# Tuning a nanobody against a bacterial aspartyl protease

The target is an aspartyl protease from an Armatimonadota bacterium: MGHVYVRAKFIGKRGERVFDRVMVDTGATYSVLPPEVAEEIGVVTVTEGEEMEVADGRVISVRVVGAEVEIEGRRGSTLFAVIGGSQPLIGVLTLERLGFRVDPVEGRLEPTRPTGRLLAYGGWW

The starting binder is a nanobody: QVQLQESGGGLVQAGGSLRLSCAASGRTDSIYEMGWFRQAPGKEREFVATVNLITGITVYADFVKGRFTLSRDNAKNMVYLQMNSLKPEDTAVYYCGALAYVNYLTEGGVIKYWGQGTQVTVSS

Here is the predicted structure of the unmutated complex.
Amino acid sequence: MGHVYVRAKFIGKRGERVFDRVMVDTGATYSVLPPEVAEEIGVVTVTEGEEMEVADGRVISVRVVGAEVEIEGRRGSTLFAVIGGSQPLIGVLTLERLGFRVDPVEGRLEPTRPTGRLLAYGGWW
Amino acid sequence: QVQLQESGGGLVQAGGSLRLSCAASGRTDSIYEMGWFRQAPGKEREFVATVNLITGITVYADFVKGRFTLSRDNAKNMVYLQMNSLKPEDTAVYYCGALAYVNYLTEGGVIKYWGQGTQVTVSS
């Protein structure tokens, strides 16, 4: 039941933003960015109209974008849903990309693989 | 649908230089990282150098030791590998690679592409 929060840096073509307390939600496939943050950092649009079920069961159509994210010294590219009125959020795709899992008892992320140049950043293997 | 085409390989004497080029074509707007890998006969493909096209950050394998320089021209979807001070152990097929975002969760949100490779042969 405890929530996990992390410091996260979101990095795009125009800049970056750091948030000190970003919720990690293992029930979310995509990470989430508010539109103003996505615009500010300069994200890459991947899909304009992805249908997504939100927490209240409704299905909405959102833009899916790509950007870099850094958490606890690990950086990699991941996908975000851009949702108006949202707070930044880390979903399961990002955890898998960076090699993390959630420890719900300790309320923190645990590495699932060692940090190495290519292994920590995924994608090539 | 991305195609990668390498060029610039060839035969060179030890101590010489070559410049490899890689052109990306097709649906290139989703490419976020490009780079070079190499494979010598009987060996696994190994990392040489990559550049993240979002951040501009370049990473080199330890064996490069400043001898190779990776550069890019984003407007042309090109990356280049300037290889100096070549050694016989640099002999390999050099492959251009690209990572692109894809909205398929079974691929983890990323798809990779490879070129056909270009032979580099360094004679002593």

The site includes a stretch of target strands bearing Val44, Val46, Gly66, Glu68, Ser77 and Leu79, along with Arg97 on a helix and Trp124 near the chain's end. The nanobody's CDR3 loop lays Tyr101 across the strands, CDR2 meets the target's Glu68, and several framework residues gather around its Trp124.

Numbering is sequential along each chain, with no antibody scheme. All structures and binding changes here are computational predictions, not experimental observations. Mutations are always in the nanobody.

## 1. Tyr32→Phe + Leu99→Gln + Tyr101→Phe

The modelled interface improves, making this mutant the best design so far. Phe101 gives up tyrosine's hydrogen bonds to the target's Ser77 and Ala67 backbone, but still covers Val46, Gly66, Ser77 and Leu79, a largely nonpolar patch. Gln99 stays against target Trp124 and adds hydrogen bonds to Arg97 and the Gly122 backbone. Phe32 rests on target Ser77 as tyrosine did. No single mutation can take the credit.

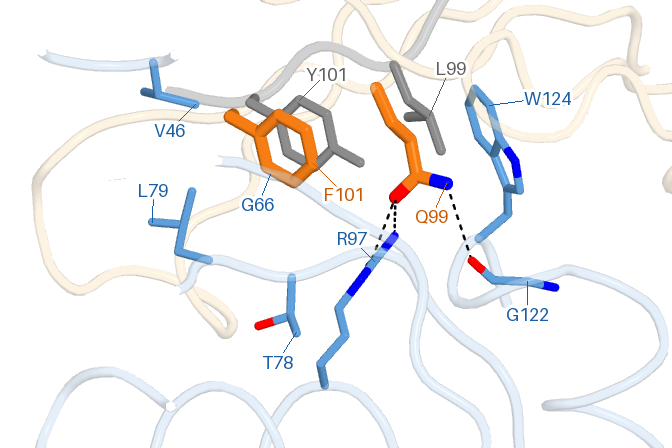
Tyr101→Phe and Leu99→Gln, with old side chains gray, new ones orange, and target residues including Val46, Leu79, Arg97 and Trp124 blue. Dashes in these pictures mark polar contacts in a single prediction; the text counts only contacts that most of the models share.

## 2. Ile57→Glu + Phe101→Asn + Gly109→Phe

This combination is predicted to be very harmful, and no reliable binding arrangement emerges. Small, polar asparagine probably cannot replace a ring on the target's strands, while Phe109 adds bulk where glycine only grazed target Leu79 and Leu93.

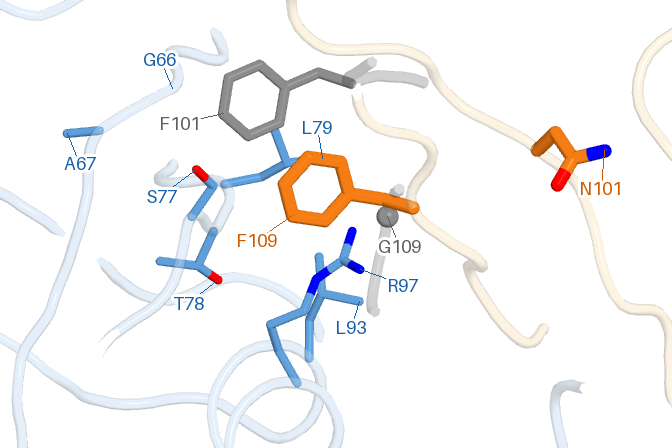
Gly109→Phe and Phe101→Asn near target Gly66, Ser77, Leu79 and Leu93.

## 3. Phe101→Ser + Gly108→Lys + Gly109→Ile

The modelled interface deteriorates sharply, leaving the nanobody's placement uncertain. Serine removes the ring at 101, and two glycines near target Leu93 acquire large side chains. Lost packing or a distorted CDR3 could be responsible.

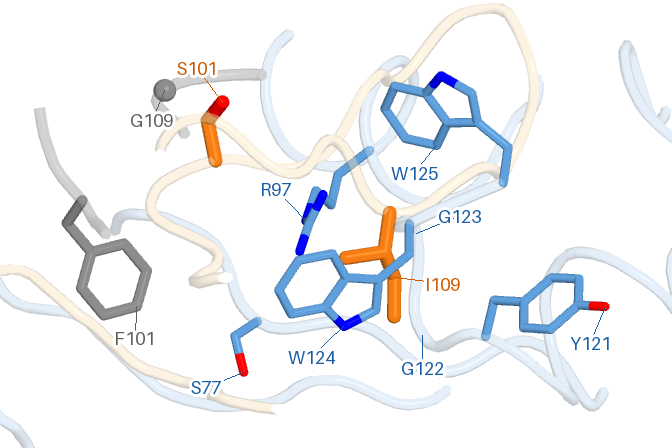
Phe101→Ser and Gly109→Ile, overlaid on the earlier pose, with target Ser77, Arg97 and Trp124.

## 4. Glu33→Leu + Thr55→Arg + Gly97→Trp

Together these are predicted to be harmful. Arg55 forms a salt bridge with target Glu68 but also approaches the like-charged Arg75. Leu33 trades glutamate's hydrogen bond and packing with target Trp124 for contact with Tyr121, and Trp97 only skims those rings. The nanobody's Phe37 and Thr50 lose Trp124 too, which may outweigh the salt bridge.

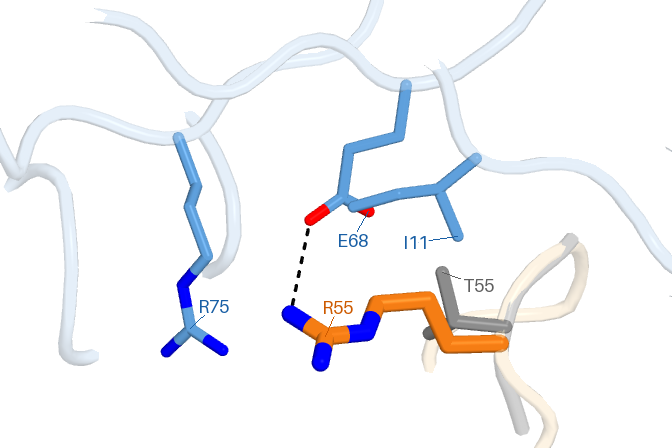
Thr55→Arg beside target Ile11, Glu68 and Arg75.

## 5. Ala98→Glu + Leu105→Asp

The pair is predicted to be harmless but brings no gain, so it is not kept. Position 98 hardly reaches target Trp124 with either side chain. Asp105 loses leucine's packing against target Thr29 and Leu93, perhaps offset by a new hydrogen bond from the nanobody's Gly108 backbone to target Glu96.

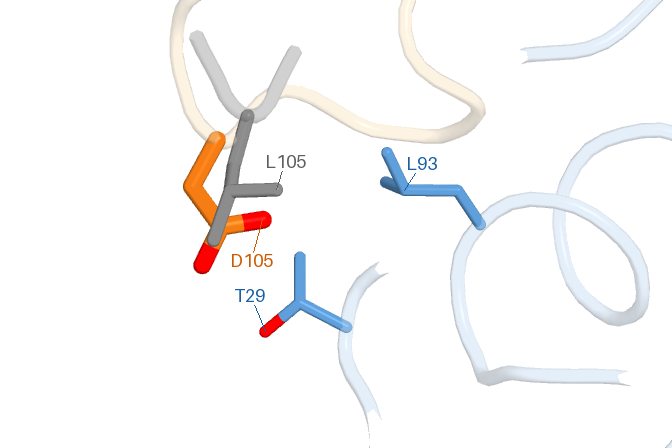
Leu105→Asp with target Thr29 and Leu93.

## 6. Asp29→Glu

The modelled interface is essentially unchanged, and Asp29 stays. This CDR1 residue has no lasting target contact, and the longer glutamate, with the same charge, merely brushes target Val44.

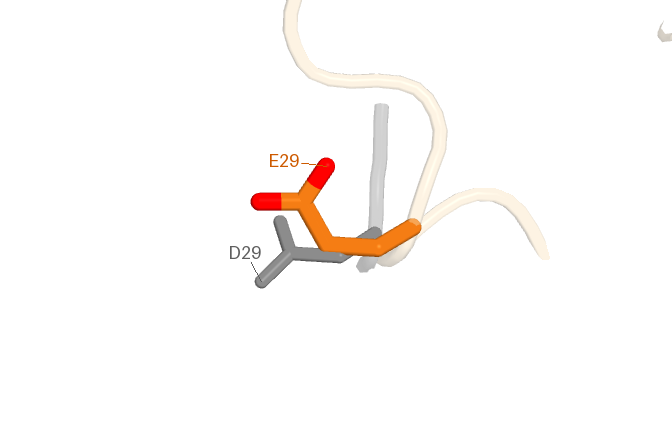
Asp29→Glu, with no target residue near enough to draw.

## 7. Leu53→Ile + Gln99→Asp + Phe101→Pro

These mutations are predicted to do severe harm, and the complex cannot be modelled with confidence. Proline strips the aromatic ring from 101 and constrains the backbone. Asp99 may be unable to reproduce glutamine's hydrogen bonds, while Leu53 had only a glancing contact with target Lys13 to lose.

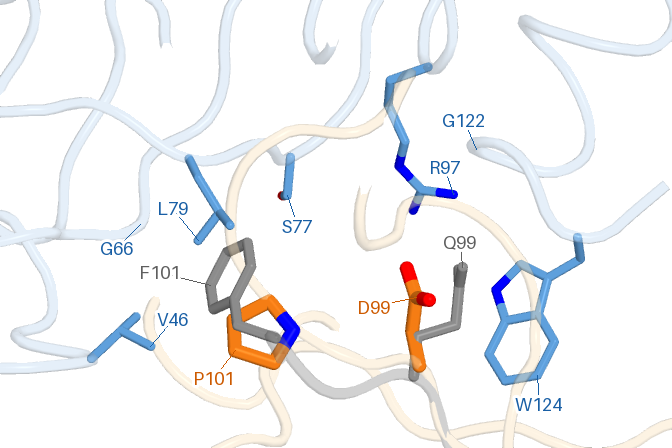
Phe101→Pro and Gln99→Asp, overlaid on the earlier pose, with target Val46, Leu79, Arg97 and Trp124.

## 8. Glu33→Ala + Gly108→Pro + Gly109→Ser

Here the modelled interface deteriorates greatly, with no dependable pose even though the nanobody keeps Phe101. Alanine cannot make glutamate's hydrogen bond to target Trp124. The glycines make little contact, so if they matter, it is probably by letting CDR3 bend or fit closely.

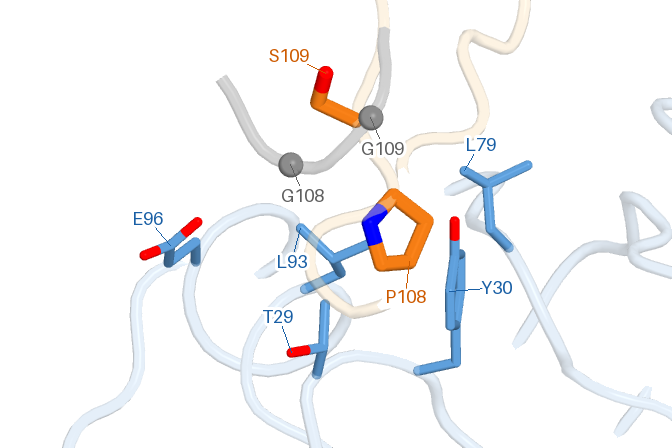
Gly108→Pro and Gly109→Ser, overlaid on the earlier pose, near target Leu79, Leu93 and Glu96.

## 9. Phe32→Met

This single mutation is predicted to be harmful. Methionine still lies against target Ser77, but the nanobody's Thr55 loses contact with target Glu68. A rigid ring may support the neighbouring loops better than a flexible chain, though the contacts do not settle this.

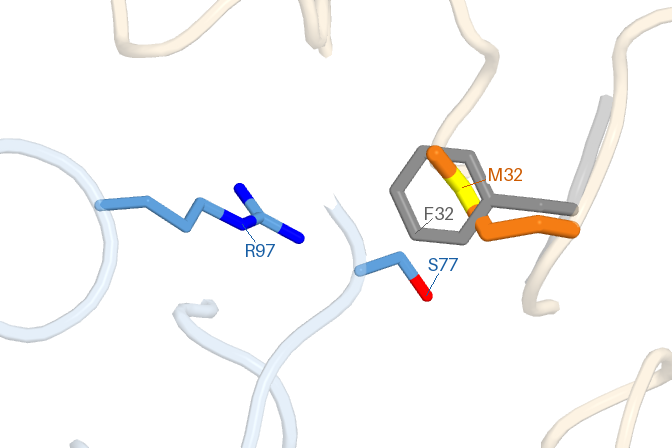
Phe32→Met with target Ser77 and Arg97.

## 10. Asn52→His + Leu53→Gln

With these CDR2 mutations, the modelled interface deteriorates. His52 retains the hydrogen bonds to target Glu68 and Ser77, and Gln53 remains at the fringe of target Lys13. The contacts offer no clear explanation.

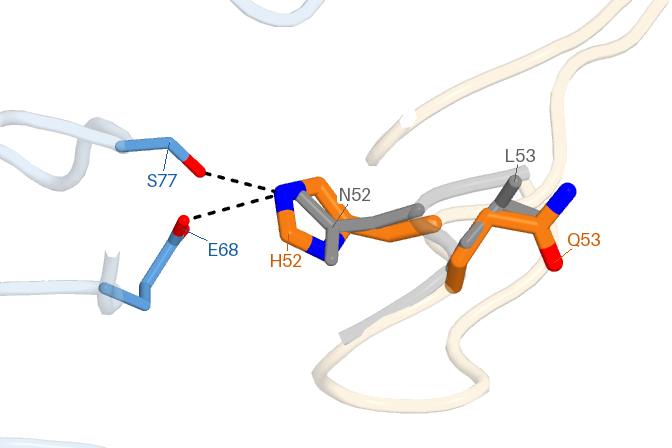
Asn52→His and Leu53→Gln with target Glu68 and Ser77.

## 11. Thr55→Asn + Phe101→Arg + Gly109→Ser

The predicted effect is very harmful, and the mutant has no trustworthy placement. Arginine is large, but it would bring a charge to target Val46 and Leu79, suggesting that size is not enough at 101. Changing Thr55, which rested on target Glu68, or the flexible Gly109 may also contribute.

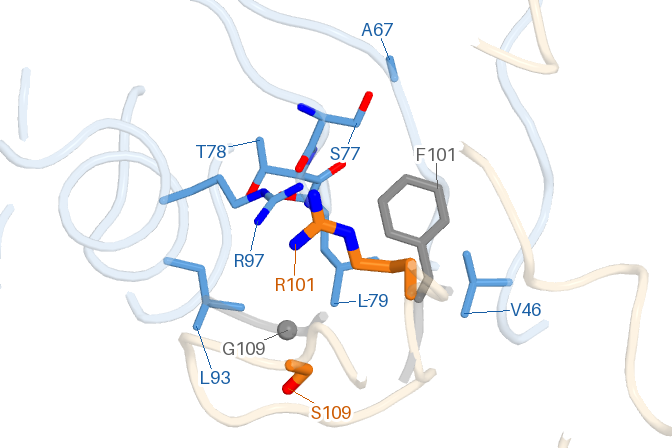
Phe101→Arg and Gly109→Ser, overlaid on the earlier pose, with target Val46, Ser77, Leu79 and Leu93.

## 12. Glu33→Ala + Phe101→Gly + Gly108→Pro

The modelled interface deteriorates drastically, and its new contacts cannot be read reliably. The mutant lacks both the ring that covered the target's strands and the glutamate that bonded to its Trp124. Proline may also force CDR3 into another shape.

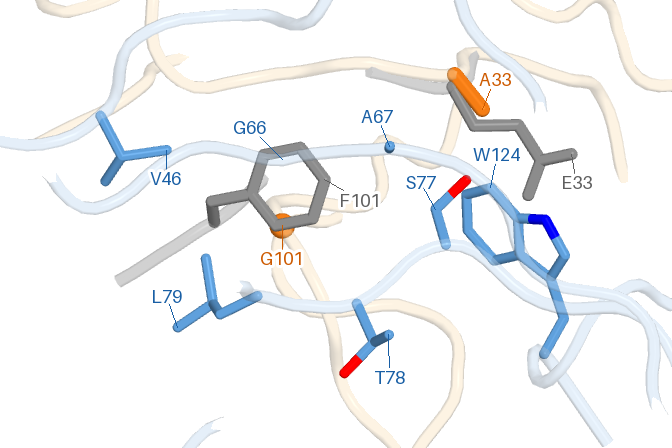
Phe101→Gly and Glu33→Ala, overlaid on the earlier pose, with target Val46, Gly66, Leu79 and Trp124.

## 13. Gly97→Leu + Asn103→Leu

This pair is predicted to be helpful and joins the first mutant's changes in the best design so far. Asn103 hydrogen-bonded to target Tyr30, Thr47 and Glu50 in the starting design, but by now only grazes them. Leu103 nestles against target Tyr30, Val46, Thr47 and Val64, plausibly replacing an underused polar group with hydrophobic packing.

Leu97 just reaches target Trp125, though its contribution cannot be separated out. The gain comes despite lost hydrogen bonds from nanobody Glu33 and Gln99 to target Trp124 and Arg97, respectively.

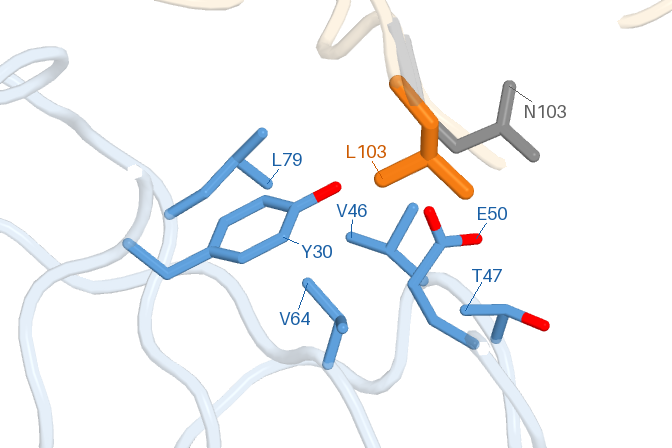
Asn103→Leu among target Tyr30, Val46, Thr47, Glu50 and Val64.

## 14. Val102→Thr

The modelled interface improves, and Thr102 is carried forward. Threonine swaps a methyl group for a hydroxyl and, like valine, scarcely meets target Leu79. Nearby, the nanobody's Phe101 gains contact with target Val44, while its Leu103 and Leu105 lose target Tyr30 and Thr29, respectively. A subtle loop shift is possible, but direct contacts do not explain the gain.

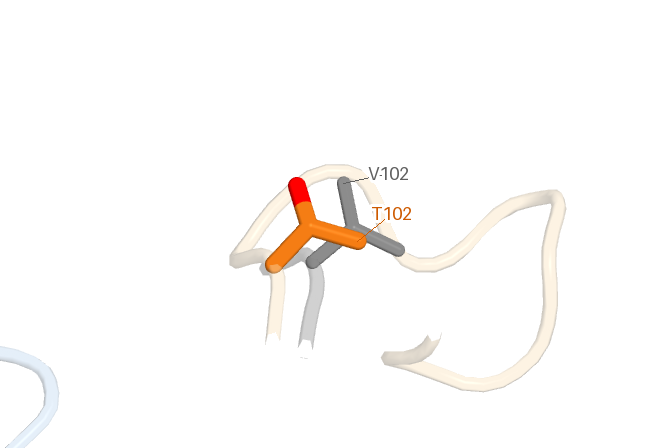
Val102→Thr, with no target residue within drawing distance.

## 15. Leu103→Gly

Removing this side chain is predicted to be harmful. Leucine fitted against target Val46, Thr47 and Val64, whereas glycine makes only faint contact with the first two. Because the mutation stands alone, it shows that the leucine matters in the model, most likely by covering this patch.

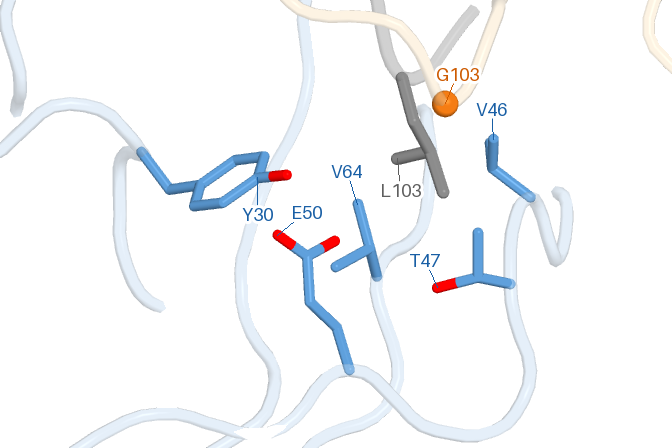
Leu103→Gly with target Val46, Thr47 and Val64.

## 16. Phe101→Ile + Lys112→Leu

The modelled interface deteriorates severely. Ile101 keeps target Val46, Gly66 and Leu79 but loses Val44, Ser77 and Thr78, suggesting that a branched hydrophobic chain cannot span what a flat ring does. Position 112 also moves from target Trp124 to Leu119 and Ala120, so the blame may be shared.

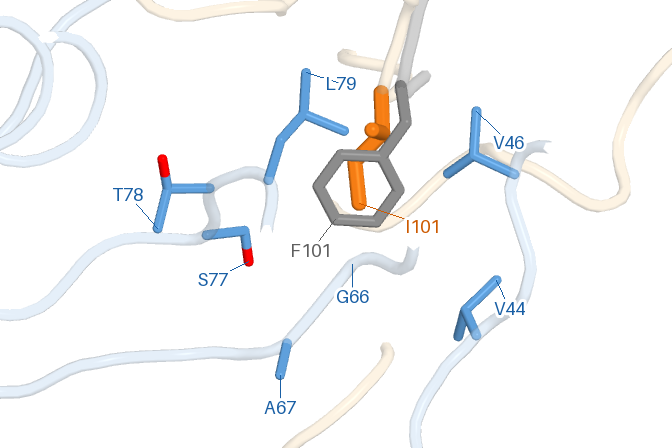
Phe101→Ile with target Val44, Val46, Gly66, Ser77, Thr78 and Leu79.

## 17. Ile54→Ser + Leu97→Met + Gln99→Lys

This set is predicted to be highly harmful. Ser54 gives up isoleucine's snug contact with target Gly12, Val44 and Ala67. Leu97 has by now settled against target Trp124, while methionine finds no steady partner. Lys99 puts a positive charge near target Arg97, and the nanobody's Asn52 loses its hydrogen bond to target Ser77. Each could contribute.

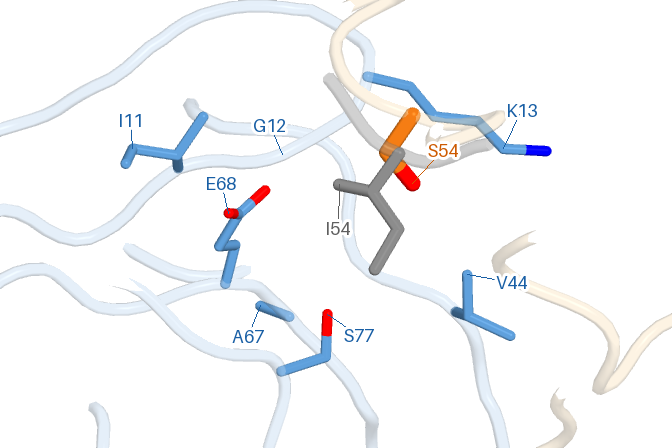
Ile54→Ser near target Gly12, Lys13, Val44 and Ala67.

## 18. Asn52→Tyr + Ile57→Asp + Lys112→Met

The modelled interface deteriorates by a wide margin. Tyr52 leans on target Glu68 but lacks asparagine's hydrogen bonds to it and to Ser77. Met112 leaves target Trp124 for Tyr121. Asp57 gains a salt bridge with target Arg75, apparently too little to compensate.

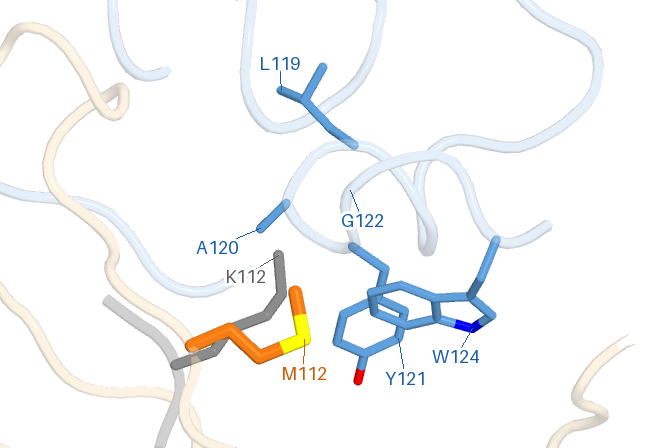
Lys112→Met with target Leu119, Ala120, Tyr121 and Trp124.

## The final design

The best design overall is mutant 14, carrying Tyr32→Phe + Gly97→Leu + Leu99→Gln + Tyr101→Phe + Val102→Thr + Asn103→Leu. Its interface is confidently modelled and predicted to be far better than the starting one.

Its sequence is: QVQLQESGGGLVQAGGSLRLSCAASGRTDSIFEMGWFRQAPGKEREFVATVNLITGITVYADFVKGRFTLSRDNAKNMVYLQMNSLKPEDTAVYYCLAQAFTLYLTEGGVIKYWGQGTQVTVSS

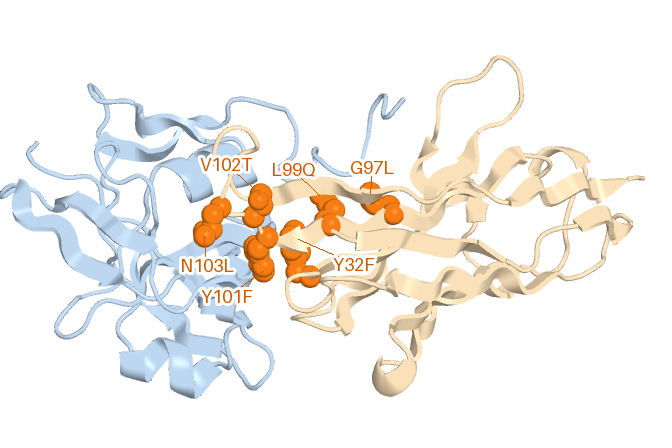
The final complex, with the target pale blue, the nanobody pale orange, and side chains that differ from the start as orange spheres.

## What this target wants from a binder

The predictions favor broad nonpolar coverage of the target's strands. That means an aromatic ring at nanobody position 101, spanning target Val44, Val46, Gly66 and Ser77 to Leu79, and a leucine at 103 against target Val46, Thr47 and Val64. Every mutant lacking the ring fares far worse, although each also carries other mutations. Single mutations favor threonine over valine at 102 and phenylalanine over methionine at 32.

In CDR2, the favored design uses the small polar Asn52 to hydrogen-bond with target Glu68 and Ser77, and the hydrophobic Ile54 to cover target Gly12, Val44 and Ala67. Elsewhere, the nanobody's Leu97, Lys112 and Trp114 press against target Trp124. These preferences are less certain, since none is tested alone.

The predictions argue against replacing the ring at 101, filling or stiffening the glycines at 108 and 109, drawing side chains away from target Trp124, and placing positive charge near target Arg75 or Arg97. Neither mutant that adds a salt bridge comes out ahead, so the computed results favor preserving close packing before adding charge pairs.